Scientist: The target is an anti-sigma factor antagonist from Planctomycetota: MPLSLLNIRRHDGYTRVEFVEKNILDEGNLHQIEQEIRTAIETEASPRVLICFKNVEHMSSAALGTLLALKDSIEKKSGELRLSNIDRRIYEMFVITKLNRLFSIHDSVEQAASSFTKK

The starting design is a 78-residue minibinder: MSKKEKLKKKWLKEAKKLAKKLKKQYKNKEPELSEEIIKKAAERLALLRIDFDEDYPFPDDEEVLNAARLAKIVEKLE

Here is the predicted structure of the unmutated complex.
């Protein structure tokens, strides 16, 4: 049985995605990560997804492209994507490329969860 | 000139040197990754670090390459 890279759990009104162990997001595991998230939200009409980056130590440029693709897929379903706990050095890459303007990035899971649009 | 401004000037020169090195090293593997894009990525990352914390080290080769590759991906999406 293949080991899951993510802990994906339903919370009050949203789906929380966490990394099971310390992780480097690169081409070696990126497809599995993407598929686990897509499967988890496949049946939801308007998914609310929170990705916690607490255990992510490094992220390749390919991983950021995947995040953009996930964001687009979620928003096409009228859903929302939130990112939290991004390491400072990774956040720097978001800033210099202005990707921080495209994603809703928060310091904590609690702040990110509170930011979902009220229904 | 302040200590921070002297450090910024030094690191801009280091970014230029690093961009030439990396372009030479990667010109066949990633020809679309121009020396200018690598230089700008190195400059932006180094200056950002100085503005937040002067004690951060100058960005390493892998950090600069990753930032430069990301800049090309973002450019294509626009």
């Amino acid at each position: 049985m293949p080991l899951s890279l993510l802990n994906i759990r339903r919370h009050d009104g949203y789906t929380r995605v966490e990394f099971v162990e310390k992780n480097i997001l690169d081409e070696g595991n990126l497809h599995q990560i993407e598929q686990e998230i897509r499967t988890a939200i496949e049946t939801e009409a308007s998914p609310r997804v929170l990705i916690c980056f607490k255990n992510v130590e490094h992220m390749s440029s390919a991983a950021l492209g995947t995040l953009l693709a996930l964001k687009d897929s979620i928003e096409k379903k009228s859903g929302e994507l939130r990112l939290s706990n991004i390491d400072r050095r990774i956040y720097e890459m978001f800033v210099i490329t202005k990707l921080n303007r495209l994603f809703s990035i928060h310091d904590s899971v609690e702040q990110a969860a509170s930011s979902f649009t009220k229904k | 000139m302040s200590k921070k401004e002297k450090l910024k000037k030094k690191w801009l020169k280091e970014a230029k040197k690093l961009a030439k090195k990396l372009k030479k090293q990667y010109k066949n593997k990633e020809p679309e990754l121009s020396e200018e894009i690598i230089k700008k990525a190195a400059e932006r990352l180094a200056l950002l670090r100085i503005d937040f914390d002067e004690d951060y080290p100058f960005p390493d080769d892998e950090e600069v390459l990753n930032a430069a590759r990301l800049a090309k991906i973002v450019e294509k999406l626009e």

How does it sit on the target?

Colleague: The predictions cannot place it reliably, so its contacts are unknown. All structures and outcomes here come from computation, not experiment.

Scientist: Take Arg44Tyr/Ile73Leu, in the binder's second and third helices. Does it leave affinity intact?

Colleague: No, predicted affinity drops. Neither design has a dependable placement, so contacts cannot explain why.

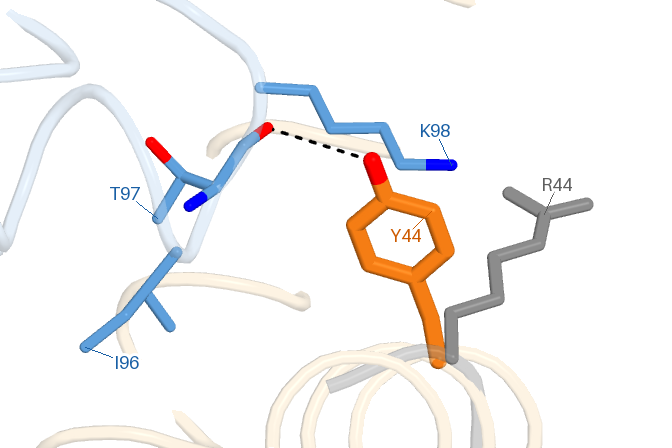
Arg44Tyr near target Ile96, Thr97 and Lys98, with the binders overlaid, the old side chain gray, the new orange and target residues blue. Dashes in these pictures mark polar contacts in a single prediction; only those that persist from model to model count as bonds in the text.

Scientist: Back on the starting design, is binding worse or better with Arg44Met/Asn66Leu, in the same two helices?

Colleague: Worse, as modelled. Two polar side chains become hydrophobic, but how the binder docks remains unclear.

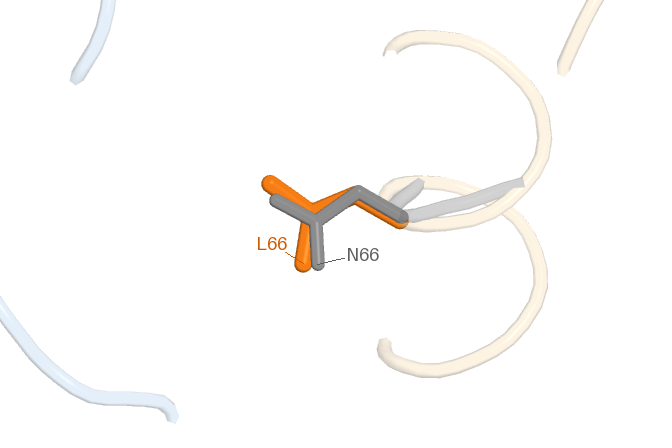
Asn66Leu in overlaid binders, with no target residue near enough to draw.

Scientist: Does Asn66Gly/Leu70Val, both in the third helix, make the starting design a weaker binder?

Colleague: Yes, it is predicted to be weaker, again with no trustworthy interface to interpret.

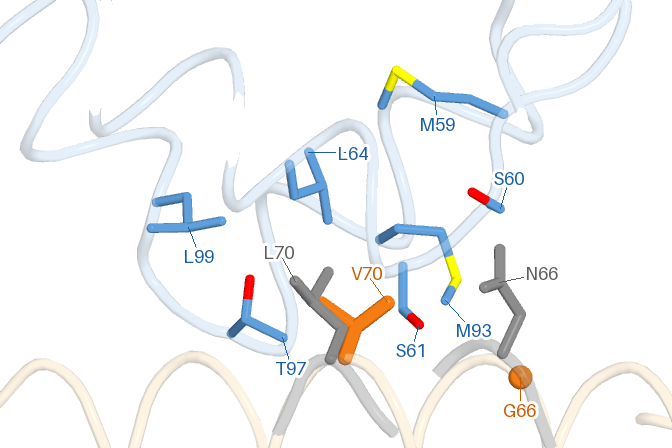
Asn66Gly/Leu70Val with target residues including Ser61, Leu64, Met93 and Thr97.

Scientist: Relative to the start, is Leu70Val alone tighter or looser?

Colleague: Tighter in the predictions, making it the best design so far. The binder now has a defined position, with Val70 against target Ser61, Leu64, Met93 and Thr97. The shorter side chain probably lets the helix settle onto this largely hydrophobic patch. It also suggests that Gly66 spoiled the previous variant, perhaps by destabilizing the helix.

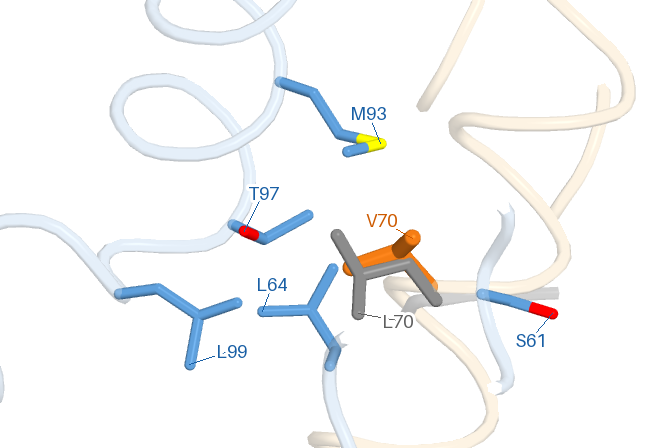
Leu70Val among target Ser61, Leu64, Met93, Thr97 and Leu99.

Scientist: In that design's second helix, Arg44 touches target Ile96, and Leu48 touches target Glu92 and Val95. Does affinity survive Arg44Val/Leu48Lys?

Colleague: No, computed affinity falls sharply, and the docking becomes uncertain. Replacing a packed leucine with a charge may be costly, though the two changes are not separated.

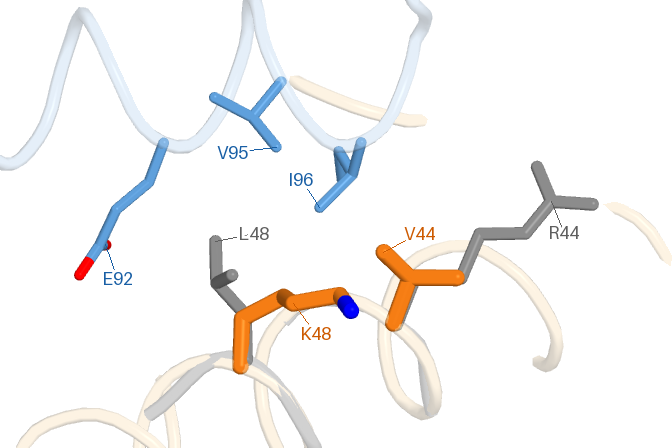
Arg44Val/Leu48Lys laid onto the earlier pose, beside target Glu92, Val95 and Ile96.

Scientist: Binder Arg49, in the second helix, forms a salt bridge with target Glu92 but lies near target Arg89, a like charge. Binder Ile73 rests on target Ser61. Is binding worse or better with Arg49Tyr/Ile73Arg?

Colleague: Far worse, by prediction, with no reliable placement. Tyrosine cannot keep that salt bridge, but either change could be responsible.

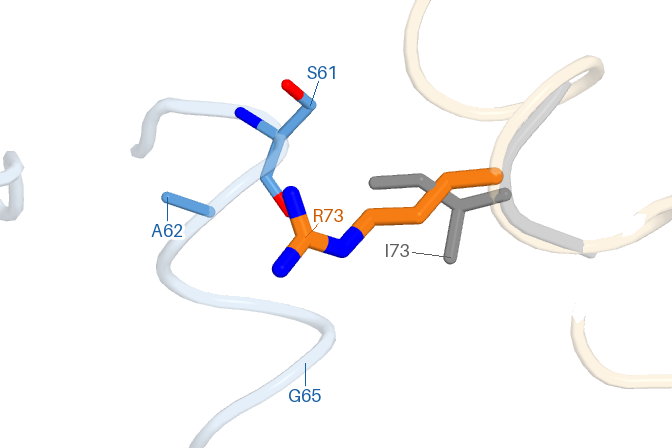
Ile73Arg laid onto the earlier pose, near target Ser61, Ala62 and Gly65.

Scientist: Late in the binder's third helix, Val74 meets target Leu99 and Leu77 meets target Leu68. Does Val74Leu/Leu77Gly weaken binding?

Colleague: Yes, modelled binding is much weaker, and the binder has no clear seat. Leucine may crowd one hydrophobic contact while glycine removes the other.

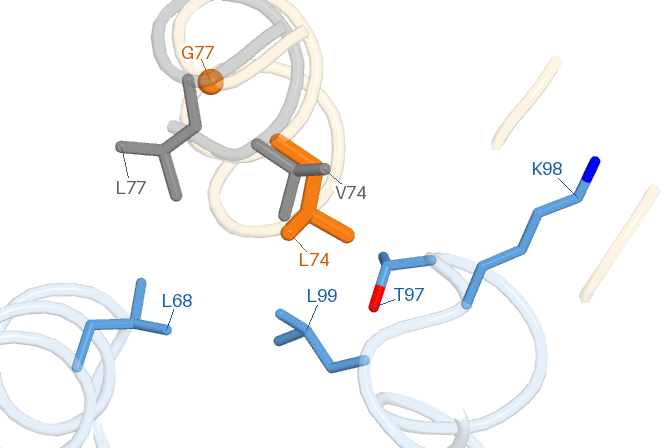
Val74Leu/Leu77Gly laid onto the earlier pose, with target Leu68, Thr97, Lys98 and Leu99.

Scientist: In the same helix, Ala71 only grazes target Thr97, and Ile73 still rests on target Ser61. Is Ala71Ile/Ile73Arg tighter or looser than the best design so far?

Colleague: It is predicted to be far tighter, so both changes join Val70. The binder shifts: Ile71 packs against target Thr97, while Arg73 lies on target Leu68 and forms a salt bridge with target Asp72. Binder Arg44 gains a hydrogen bond to the target's Ile96 backbone, and binder Leu48 trades target Val95 for Arg89 and Met93.

Added hydrophobic bulk and a new charge pair plausibly help, though neither is isolated. Binder Arg49 loses its bridge to target Glu92, so that pairing seems dispensable here. Arg73 also appeared in a losing variant, so its partner change matters.

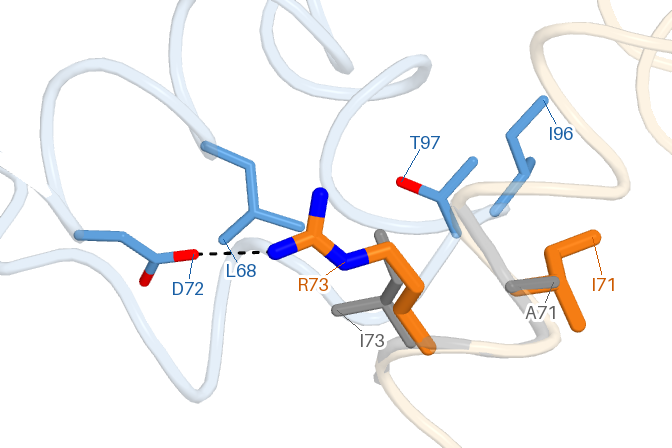
Ala71Ile/Ile73Arg in overlaid binders, with target Leu68, Asp72, Ile96 and Thr97.

Scientist: Binder Val74 now touches target Lys98 and Leu99. Does Val74Leu alone leave affinity intact?

Colleague: No, expected affinity drops steeply, and the placement becomes unreliable. Both residues are hydrophobic, so shape is the likely problem: leucine may reach too far for this space.

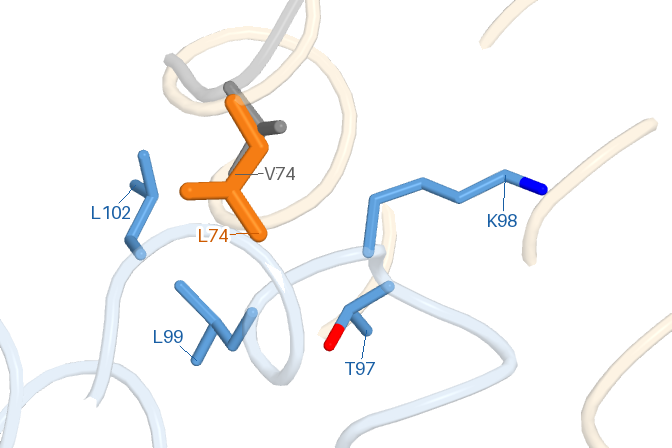
Val74Leu laid onto the earlier pose, by target Thr97, Lys98, Leu99 and Leu102.

Scientist: Binder Leu48 nestles among target Arg89, Glu92, Met93 and Ile96. Is binding worse or better with Leu48Asn?

Colleague: Much worse, as computed. Of those partners, Asn48 keeps only Ile96, and binder Glu54 stops packing against target Arg89. A small polar amide probably cannot replace leucine against the methionine and the carbon stems of the charged residues.

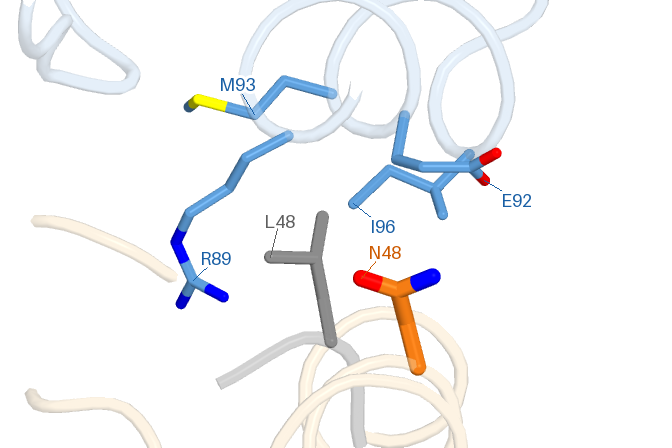
Leu48Asn with target Arg89, Glu92, Met93 and Ile96.

Scientist: Early in the binder's third helix, Glu62 sits near target Glu27, another negative charge. Binder Glu63 packs against target Ser61 and hydrogen-bonds with it through side chain and backbone. Does Glu62Phe/Glu63Gln make a weaker binder?

Colleague: Yes, far weaker in the predictions. The binder moves, its Phe62 finds no steady partner, and its Gln63 merely brushes target Arg89 and Met93. Binder Leu48 also loses much of its earlier packing. Giving up the bonds to target Ser61 may outweigh any relief from repulsion.

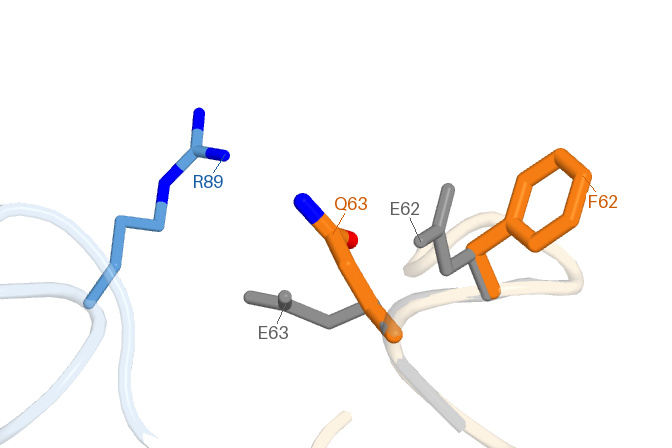
Glu62Phe/Glu63Gln in overlaid binders, with target Arg89.

Scientist: Glu62Tyr/Ala67Gln replaces the same Glu62, plus a third-helix alanine that lightly touches target Ser61 and Thr97. Is it tighter or looser than the best design so far?

Colleague: Far looser, as modelled. Tyr62 makes no lasting contact, while Gln67 packs against target Thr97 and hydrogen-bonds to its backbone. However, the binder shifts, and its Arg44 and Leu45 leave target Ile96. The new bond may not repay that disruption.

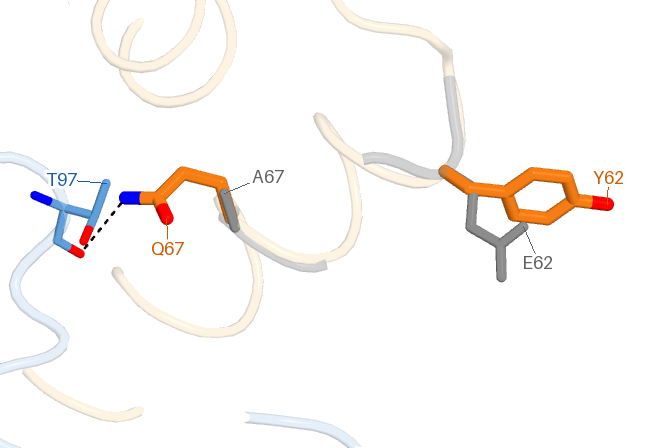
Glu62Tyr/Ala67Gln in overlaid binders, with target Thr97.

Scientist: Return to binder Glu63, the partner of target Ser61. Does Glu63Ala preserve affinity?

Colleague: No, predicted affinity falls a long way. Ala63 keeps its backbone hydrogen bond to the serine but loses the side-chain bonds and packing, which suggests that the glutamate helps anchor this design.

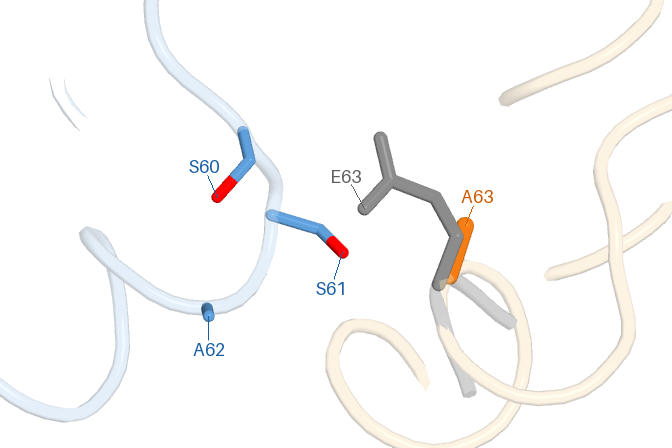
Glu63Ala beside target Ser60, Ser61 and Ala62.

Scientist: Outside the binder's helices, Glu54 forms a salt bridge with target Arg89, and Glu78 with target Arg101. Is binding worse or better with Glu54Ala/Glu78Thr?

Colleague: Computed binding is worse. Ala54 has no stable contact, Thr78 just skims target Leu102, and binder Leu48 slips off target Arg89 and Ile96. Losing the charge pairs probably contributes, in unknown shares.

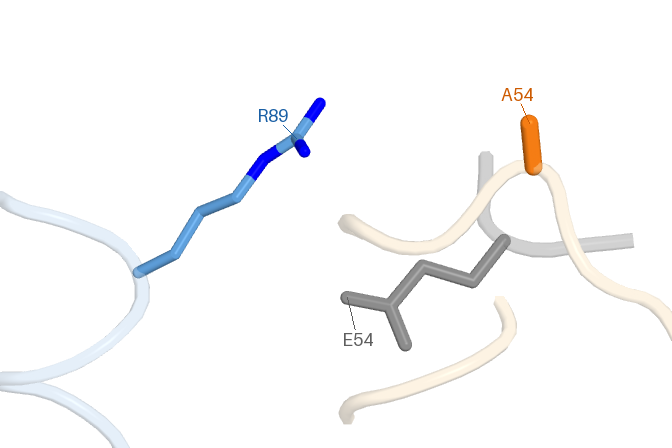
Glu54Ala with target Arg89.

Scientist: Binder Asn66 lies against target Ser61 and Ala62, while binder Ala67 hardly reaches target Ser61 and Thr97. Does Asn66Asp/Ala67Leu make a weaker binder?

Colleague: No, a stronger one by prediction, and both changes are kept. Asp66 holds the same partners, while Leu67 packs against target Ser61, Ile96 and Thr97. Some packing elsewhere goes, including binder Leu45 on target Ile96. Leucine plausibly fills space that alanine left empty, though aspartate may contribute too.

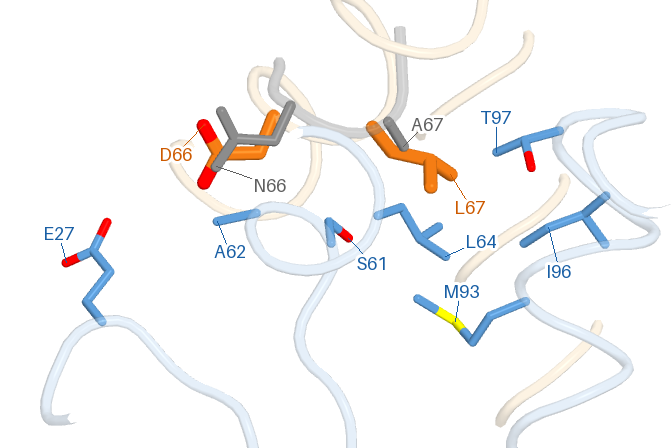
Asn66Asp/Ala67Leu with target residues including Ser61, Ala62, Ile96 and Thr97.

Scientist: Binder Glu54 still pairs with target Arg89. Relative to the best design so far, is Glu54Gln tighter or looser?

Colleague: Looser, the predictions say. Gln54 has no steady partner, and binder Leu48 loses touch with target Arg89, although binder Asp53 takes over the salt bridge. Glutamine is similar in size but neutral, so the charge at 54 probably matters.

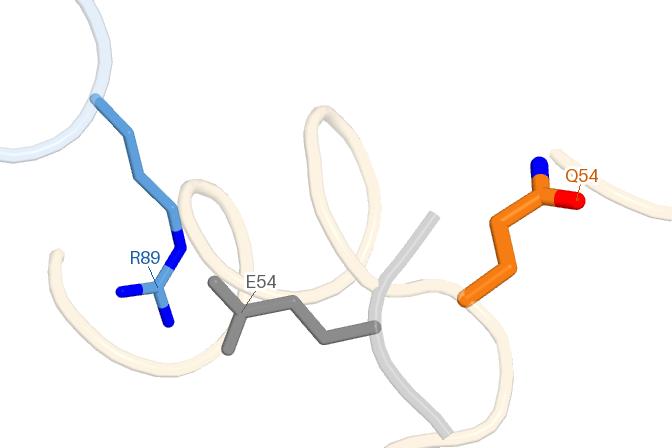
Glu54Gln with target Arg89.

Scientist: Which design is best overall?

Colleague: The one carrying Asn66Asp/Ala67Leu/Leu70Val/Ala71Ile/Ile73Arg. It has a confidently modelled interface and is predicted to bind far better than the start: MSKKEKLKKKWLKEAKKLAKKLKKQYKNKEPELSEEIIKKAAERLALLRIDFDEDYPFPDDEEVLDLARVIKRVEKLE

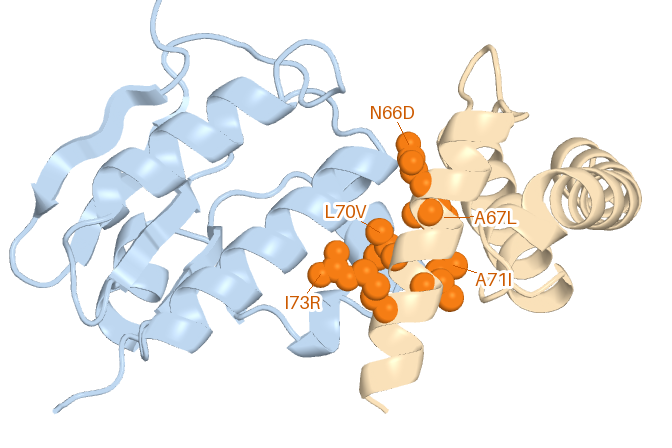
The whole final complex, with the target pale blue, the binder pale orange and side chains that differ from the start as orange spheres.

Scientist: What does this target want from a binder?

Colleague: The predictions favor a closely fitted hydrophobic face. Binder Leu67, Val70, Ile71 and Val74 cover the target's patch around Leu64, Ile96, Thr97 and Leu99, with valine preferred over leucine at both 70 and 74. From the second helix, binder Leu48 and Phe52 pack around target Arg89 and Glu92, though Phe52 is never varied, and binder Arg44 bonds to the target's Ile96 backbone.

Around that core, they favor complementary polar groups: binder Arg73 with target Asp72, and binder Glu54 with target Arg89. Glutamate is also preferred at binder position 63, beside target Ser61, although only its backbone bond persists in the final design.

They disfavor polar replacements for the binder's Leu48, extra length at its two valines, and neutralizing its Glu54 or Glu63. Aromatics at binder position 62 and glycines in the third helix also fare poorly, but appear only alongside other changes.